# Side-chain edits in a minibinder for limonene-1,2-epoxide hydrolase

The target was limonene-1,2-epoxide hydrolase from Chloroflexota.

Target sequence: MSDAEAVVNAFMAEFDAEHPDPDKLAAYFTDDAIYNNMPVDMPAAEGIEAISAALQGISQMTSRGWEVIHSASVGDIVLNERVDRFEIGGASVDVEVCGVFELRDGKIHRWRDYFDMASFQKQMPGG

Starting binder sequence: MEEEIEKLDEEMEELFKEMRELLEEYRESREAGDEEISASDVIEFYMEIQRSIVSIAALKRRLRQQ

This is the structural model for those sequences.
């Protein structure tokens, strides 16, 4: 496992906490990092403040652990296949994600997540 | 500039409050057997709130770079 993969895996493990501290999460990133959720129509979170705010919104949902299935790297680029497990309003929701990370100086500089939004909706009661 | 940033901070705080209230209302609705709030509506409103939060953070960053 590369040093880059080790950093990304440590970041994923922060979600073993039910409501990880967004400031602690943001500390994994470079000051000018960019975080994108590719399937949704929203702007990229640019910089630590925007990333912390985006992660604070995500942490309103309870984490049930984010499980890395496969991880691979080429240089400072890391790809993982994972399951982001949440509880939303008492319902269990598992989001299958493919993530792409770029590391710079031991920190995450870019993070792009690809997932199916329709699969997320189908798991919620009343959906 | 500083006044604009402060207004954006207040707006963001209100959005986080709205997000918490949305998720709490959904949980309460489910527990009561009430179908007033659907899962589809919750996800739509959550994504709208999240989009607004990220947009405000982007605007704050742009204002600070001027």
């Amino acid at each position: 496992m590369s040093d880059a993969e080790a950093v990304v895996n440590a970041f994923m493990a922060e979600f073993d906490a039910e409501h990880p501290d967004p400031d602690k999460l943001a500390a994994y990133f470079t000051d000018d990092a960019i975080y994108n959720n590719m399937p949704v129509d929203m702007p990229a979170a640019e910089g630590i403040e925007a990333i912390s705010a985006a992660l604070q919104g995500i942490s309103q949902m309870t984490s049930r652990g984010w499980e890395v299935i496969h991880s691979a790297s080429v240089g400072d680029i890391v790809l993982n296949e994972r399951v982001d497990r949440f509880e939303i309003g008492g319902a269990s929701v598992d989001v299958e994600v493919c993530g792409v990370f770029e590391l710079r100086d031991g920190k995450i500089h870019r993070w792009r997540d690809y997932f199916d939004m329709a699969s997320f909706q189908k798991q919620m009661p009343g959906g | 500039m500083e006044e604009e940033i402060e207004k954006l901070d207040e707006e963001m705080e209100e959005l986080f409050k709205e997000m918490r209230e949305l998720l709490e209302e959904y949980r309460e609705s489910r527990e009561a057997g009430d179908e007033e709030i659907s899962a589809s509506d919750v996800i739509e409103f959550y994504m709208e709130i999240q989009r607004s939060i990220v947009s405000i953070a982007a605007l704050k960053r742009r204002l600070r770079q001027q």

All structures and binding effects reported here were computed, and none was measured.

## R30K/I43M

The predicted effect of R30K/I43M on binding was unfavorable relative to the starting design, which remained the current lead. In the binder's first helix, Arg30 had rested against target Pro125, whereas lysine only grazed the target around Gly89 and Gly127. In the second helix, Met43 kept target Phe120 and Met124 but exchanged Gln121 for Ile88. Either edit could have been responsible.

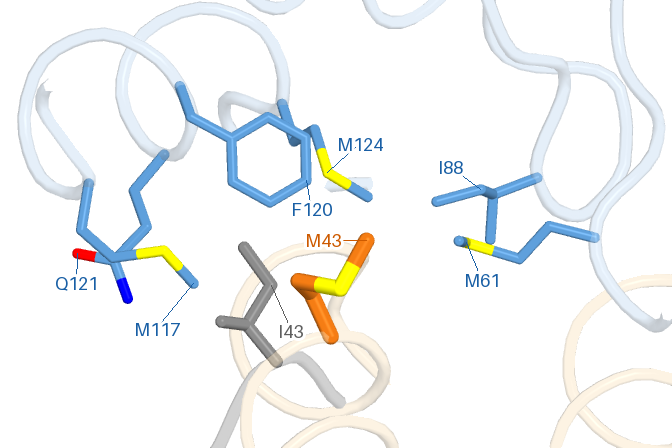
I43M near target Ile88, Phe120, Gln121 and Met124, with the old side chain in gray, the new one in orange and target residues in blue. These views use one predicted model apiece and draw its polar contacts as dashes; the text counts only contacts that most of the models share.

## Y26F

Modelling of Y26F indicated severely impaired binding, and the edit was dropped. Tyr26, in the binder's first helix, had lain against target Gly89 and Met124 and hydrogen-bonded to the backbone of Pro125. The mutant could not be placed reliably on the target. Since phenylalanine lacks only the hydroxyl, that group probably helped anchor the starting design.

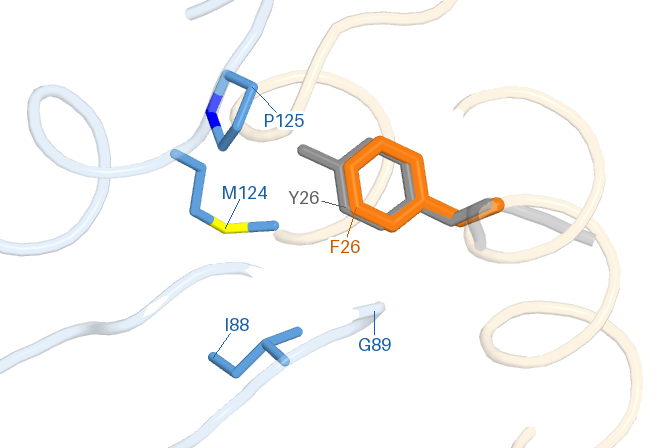
Y26F, overlaid on the earlier design's pose, with target Ile88, Gly89, Met124 and Pro125.

## A39L

A39L yielded a binder predicted to be tighter, and this mutant became the current lead. Ala39, in the binder's second helix, had reached only target Met124. Leucine retained it and added Ile88, Ala91, Val93 and Pro125, while binder Ile43 also met target Val93. The larger side chain apparently filled a nonpolar patch between the target's strands and a nearby loop.

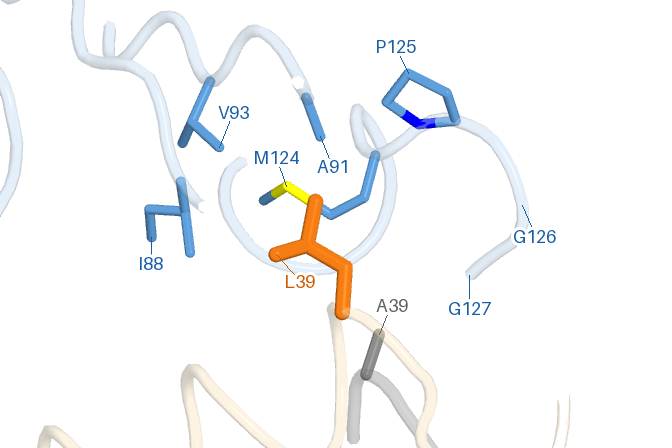
A39L among target Ile88, Ala91, Val93, Met124 and Pro125.

## Y26S

Y26S left the modelled hold on the target looser than that of the current lead and was discarded. Binder Tyr26 had by then settled against target Ile88 and Gly89. Serine hydrogen-bonded to the Gly89 backbone, as did the backbone of binder Arg27, but it lost Ile88, and binder Ile43 parted from target Val93. The new polar bonds seemingly could not replace the ring's packing.

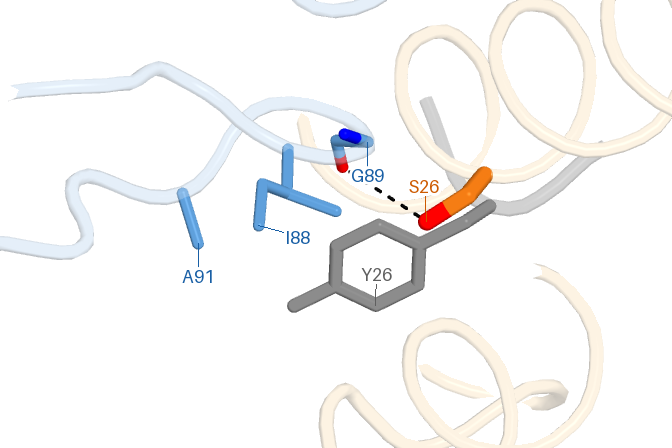
Y26S beside target Ile88, Gly89 and Ala91.

## F16Y/M47F

Predicted affinity following F16Y/M47F turned out higher, and both edits were carried forward. In the binder's first helix, tyrosine preserved the contacts of Phe16 with target Ala53 and Gln56, reached Gly57 and hydrogen-bonded to the Ala53 backbone. In the second helix, Phe47 added target Phe115 to the Val40 and Met117 that methionine had touched. Both the added bond and the aromatic packing could have helped, but neither edit was tested alone.

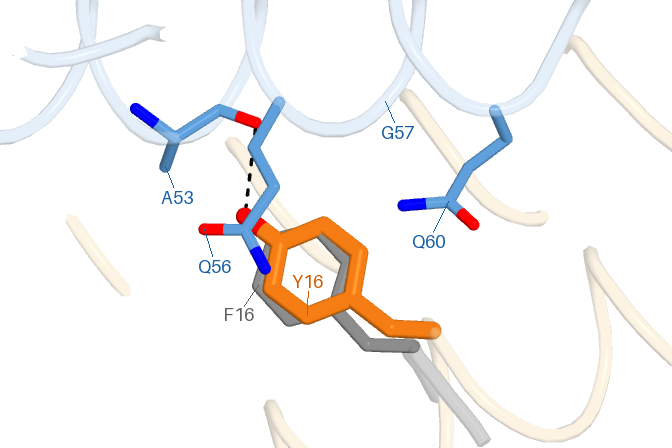
F16Y alongside target Ala53, Gln56, Gly57 and Gln60.

## L23F/A58L

With L23F/A58L included, the binder was expected to outbind the current lead, which it replaced. Phe23, in the binder's first helix, extended the contacts of leucine from target Gln60 and Met61 to Ile88. In the second helix, Ala58 had made no persistent contact, whereas leucine reached target Pro43 and Glu46. Binder Arg20 also gained a hydrogen bond to target Gln60. Covering more surface at these separate sites plausibly outweighed the packing lost by binder Tyr16, Tyr26 and Leu39.

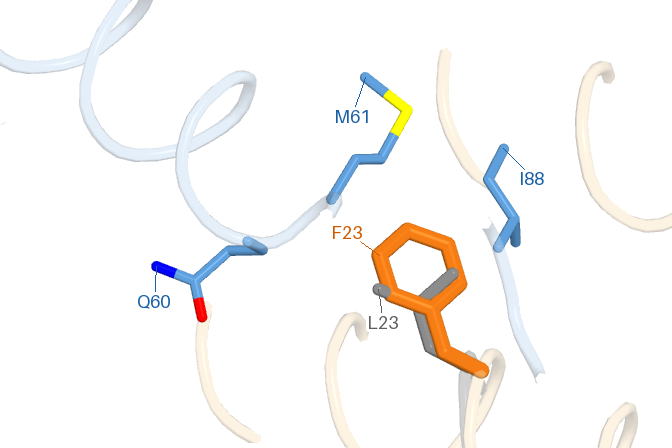
L23F with target Gln60, Met61 and Ile88.

## Y46R

The computed effect of Y46R on binding was roughly neutral, so the current lead stood. Tyr46, in the binder's second helix, had contacted target Gly57 and Met61, and arginine kept only Met61. Its long aliphatic stem may have substituted adequately for the ring.

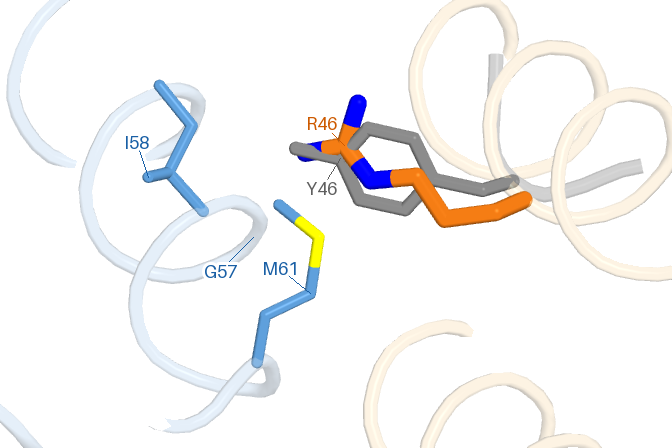
Y46R near target Gly57, Ile58 and Met61.

## V54I/A57L

Modelling of V54I/A57L pointed to greatly impaired binding, and neither edit was kept. Both enlarged residues in the binder's second helix. Ile54 retained target Pro43 and Ala45 but lost Met42, while Leu57 touched target Glu49 as well as the Ala50 that alanine had faced. Hydrogen bonds from binder Gln50 to the backbone of target Ala54, and from binder Arg20 to target Gln60, disappeared. The added bulk may have shifted the binder away from a close fit.

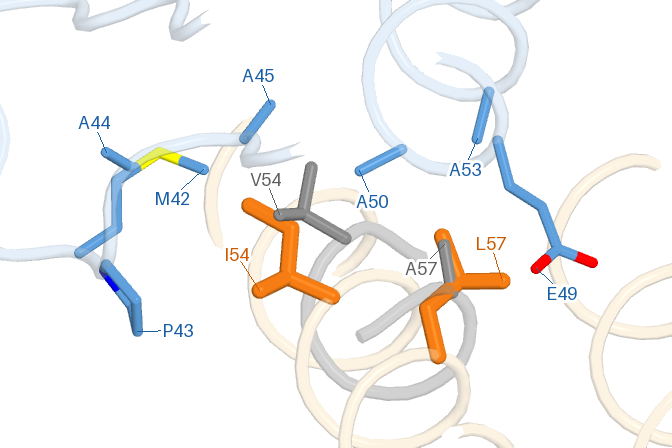
V54I/A57L against target Met42, Pro43, Ala45, Glu49 and Ala50.

## E44Q/A57L

E44Q/A57L yielded a much looser binder in the prediction and was also set aside. Position 44, in the binder's second helix, made no lasting target contact as glutamate or glutamine. Leu57 again met target Glu49 and Ala50, and the same hydrogen bonds from binder Gln50 and Arg20 were lost. This repetition implicated the shared A57L edit, although it was never tested alone.

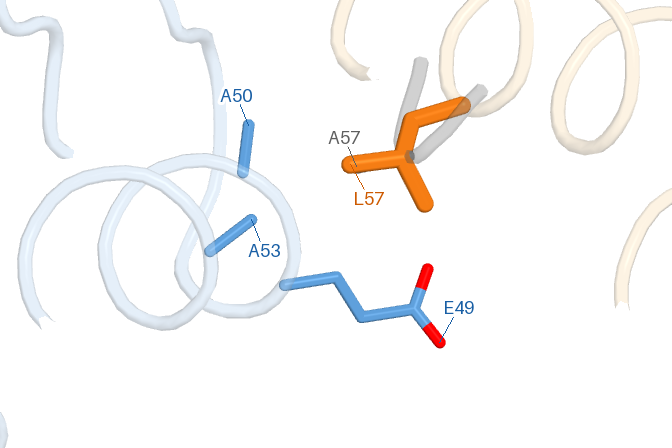
A57L facing target Glu49, Ala50 and Ala53.

## R51S/R61V

R51S/R61V left the predicted hold on the target about as it was, and the pair was not adopted. In the binder's second helix, Ser51 still touched target Met42 but lacked the hydrogen bond that arginine had made to the Asp41 backbone. Val61 contacted target Glu49, where arginine had contacted Glu46. Neither arginine appeared essential, despite the acidic target residues nearby.

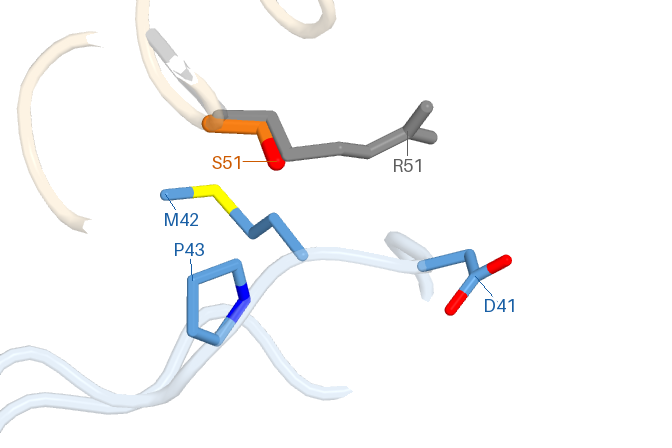
R51S beside target Asp41, Met42 and Pro43.

## A57K

Computed affinity following A57K turned out far lower, and the current lead was retained. Binder Ala57 had sat against target Ala50, and with lysine no dependable bound arrangement emerged. Lysine might in principle have paired with target Glu49. Taken with the leucine mutants, however, the result suggested that there was too little room for a large side chain, whether charged or nonpolar.

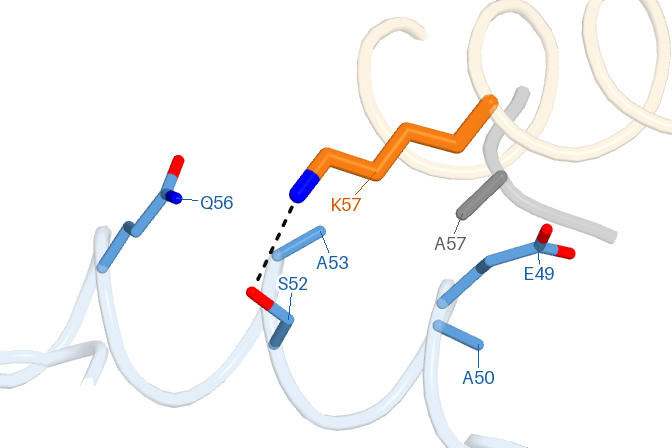
A57K near target Glu49, Ala50, Ser52, Ala53 and Gln56.

## Y46F

With Y46F, the binder was expected to track the current lead closely, and tyrosine was kept. Phenylalanine preserved the contacts with target Gly57 and Met61 and added Ile58. Together with the arginine mutant, this suggested that binder position 46 could do without the hydroxyl, and that the three large side chains served similarly against Met61.

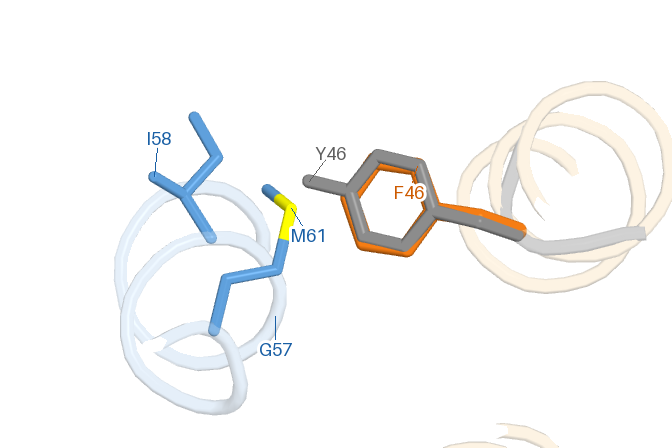
Y46F with target Gly57, Ile58 and Met61.

## F47M/Q50N

The modelled effect of F47M/Q50N on binding was unfavorable, and the mutant was abandoned. Restoring methionine at binder position 47 exchanged target Phe115 for Phe120 while keeping Val40 and Met117. One helical turn along, Gln50 had hydrogen-bonded to the backbone of target Ala54 and lain against Gly57. Asparagine, a methylene shorter, merely brushed these residues and Met42. Loss of the ring, of the amide's reach, or of both could explain the decline.

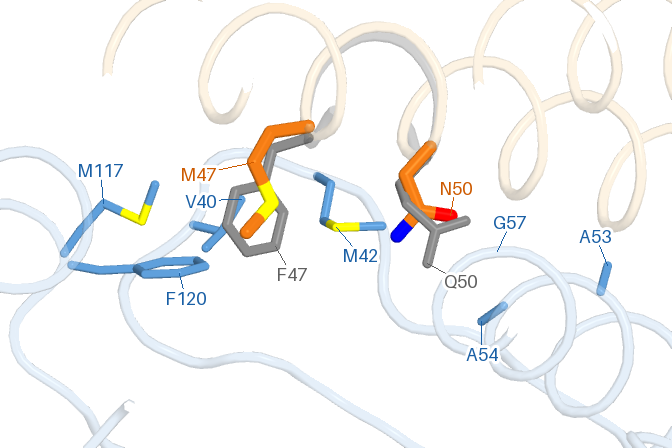
F47M/Q50N among target Val40, Met42, Ala54, Gly57, Met117 and Phe120.

## R27V/L58V

Modelling of R27V/L58V showed sharply impaired binding, so neither edit was retained. Valine at binder position 27, in the first helix, still touched target Gly89 as arginine had. Binder Val58 lost leucine's contact with target Pro43 and only skimmed Ala44 and Glu46, and binder Arg20 lost its bond to target Gln60. The shorter reach at position 58 was a plausible cause, but valine also favors helices less than either residue it replaced.

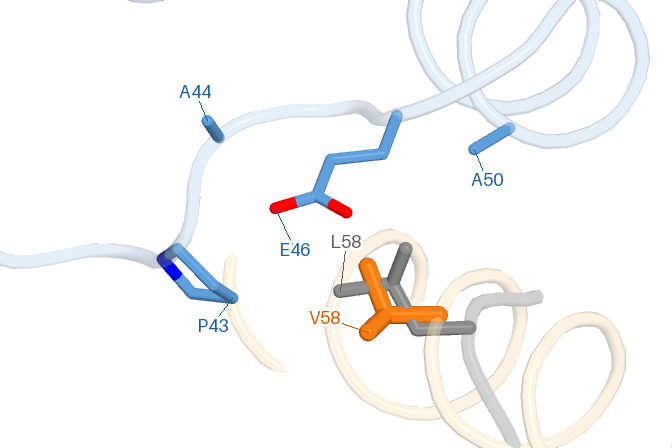
L58V near target Pro43, Ala44, Glu46 and Ala50.

## M12I/R61N

M12I/R61N yielded a binder predicted to be about equivalent to the current lead, which stayed in place. In the binder's first helix, Met12 had touched target Ala53, whereas isoleucine found no consistent partner. Binder Asn61 replaced arginine's packing against target Glu46 with a hydrogen bond to its backbone. Both positions seemed tolerant, although opposing effects could have cancelled.

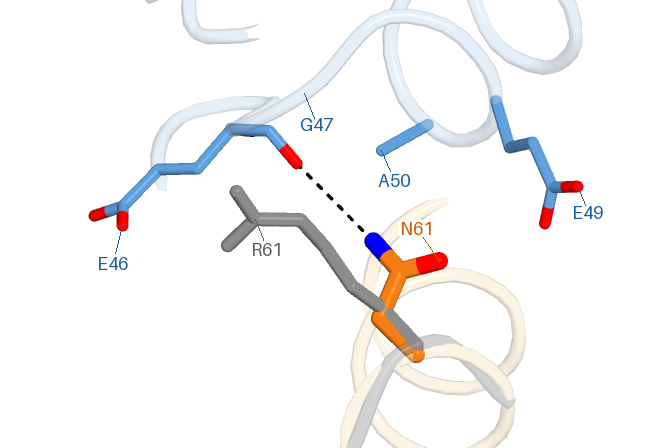
R61N beside target Glu46, Gly47, Glu49 and Ala50.

## R20H/F23E

R20H/F23E left the computed hold on the target much looser, and the pair was rejected. In the binder's first helix, histidine lost the hydrogen bond from Arg20 to target Gln60 and formed no stable replacement. Glu23 kept target Ile88 and bonded to the Gly89 backbone, but gave up phenylalanine's contacts with Gln60 and Met61. A carboxylate probably suited this largely nonpolar site poorly, though its effect could not be separated from that of R20H.

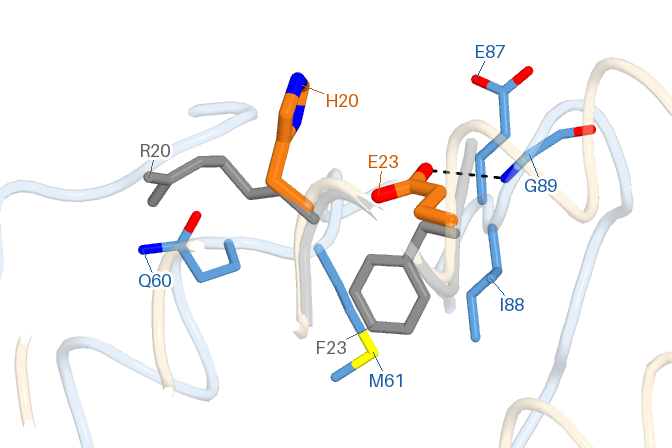
R20H/F23E with target Gln60, Met61, Glu87, Ile88 and Gly89.

## The final design and the preferences of the target

The best design overall carried F16Y/L23F/A39L/M47F/A58L. It was predicted to bind far better than the starting design, through a confidently modelled interface.

Final binder sequence: MEEEIEKLDEEMEELYKEMRELFEEYRESREAGDEEISLSDVIEFYFEIQRSIVSIALLKRRLRQQ

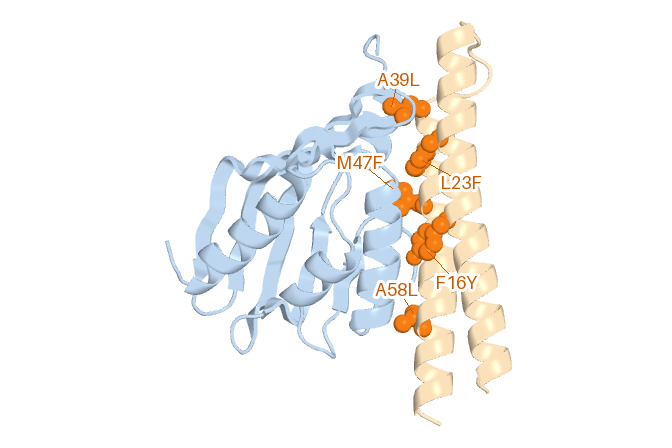
The final complex, with the target in pale blue, the binder in pale orange and the side chains that differ from the start as orange spheres.

The predictions favored larger nonpolar side chains where target surface lay within reach. These were binder Leu39 by target Val93, binder Phe23 by target Met61 and Ile88, binder Phe47 by target Val40, Phe115 and Met117, and binder Leu58 by target Pro43. Only Leu39 was shown to help on its own. At binder position 26, tyrosine was preferred to both phenylalanine and serine.

The favored design also had polar groups long enough to reach the target helix: binder Tyr16 and Gln50 bonded to the backbones of target Ala53 and Ala54, and binder Arg20 to target Gln60. Binder Lys60 and Arg64 formed salt bridges with target Glu49, but were never varied. Binder positions 12, 46, 51 and 61 tolerated the replacements tried.

Most consistently, the predictions argued against bulk at binder position 57, where alanine fitted against target Ala50. On the less direct evidence of paired edits, they also disfavored shortening binder Gln50 or Leu58 and placing an acid at position 23.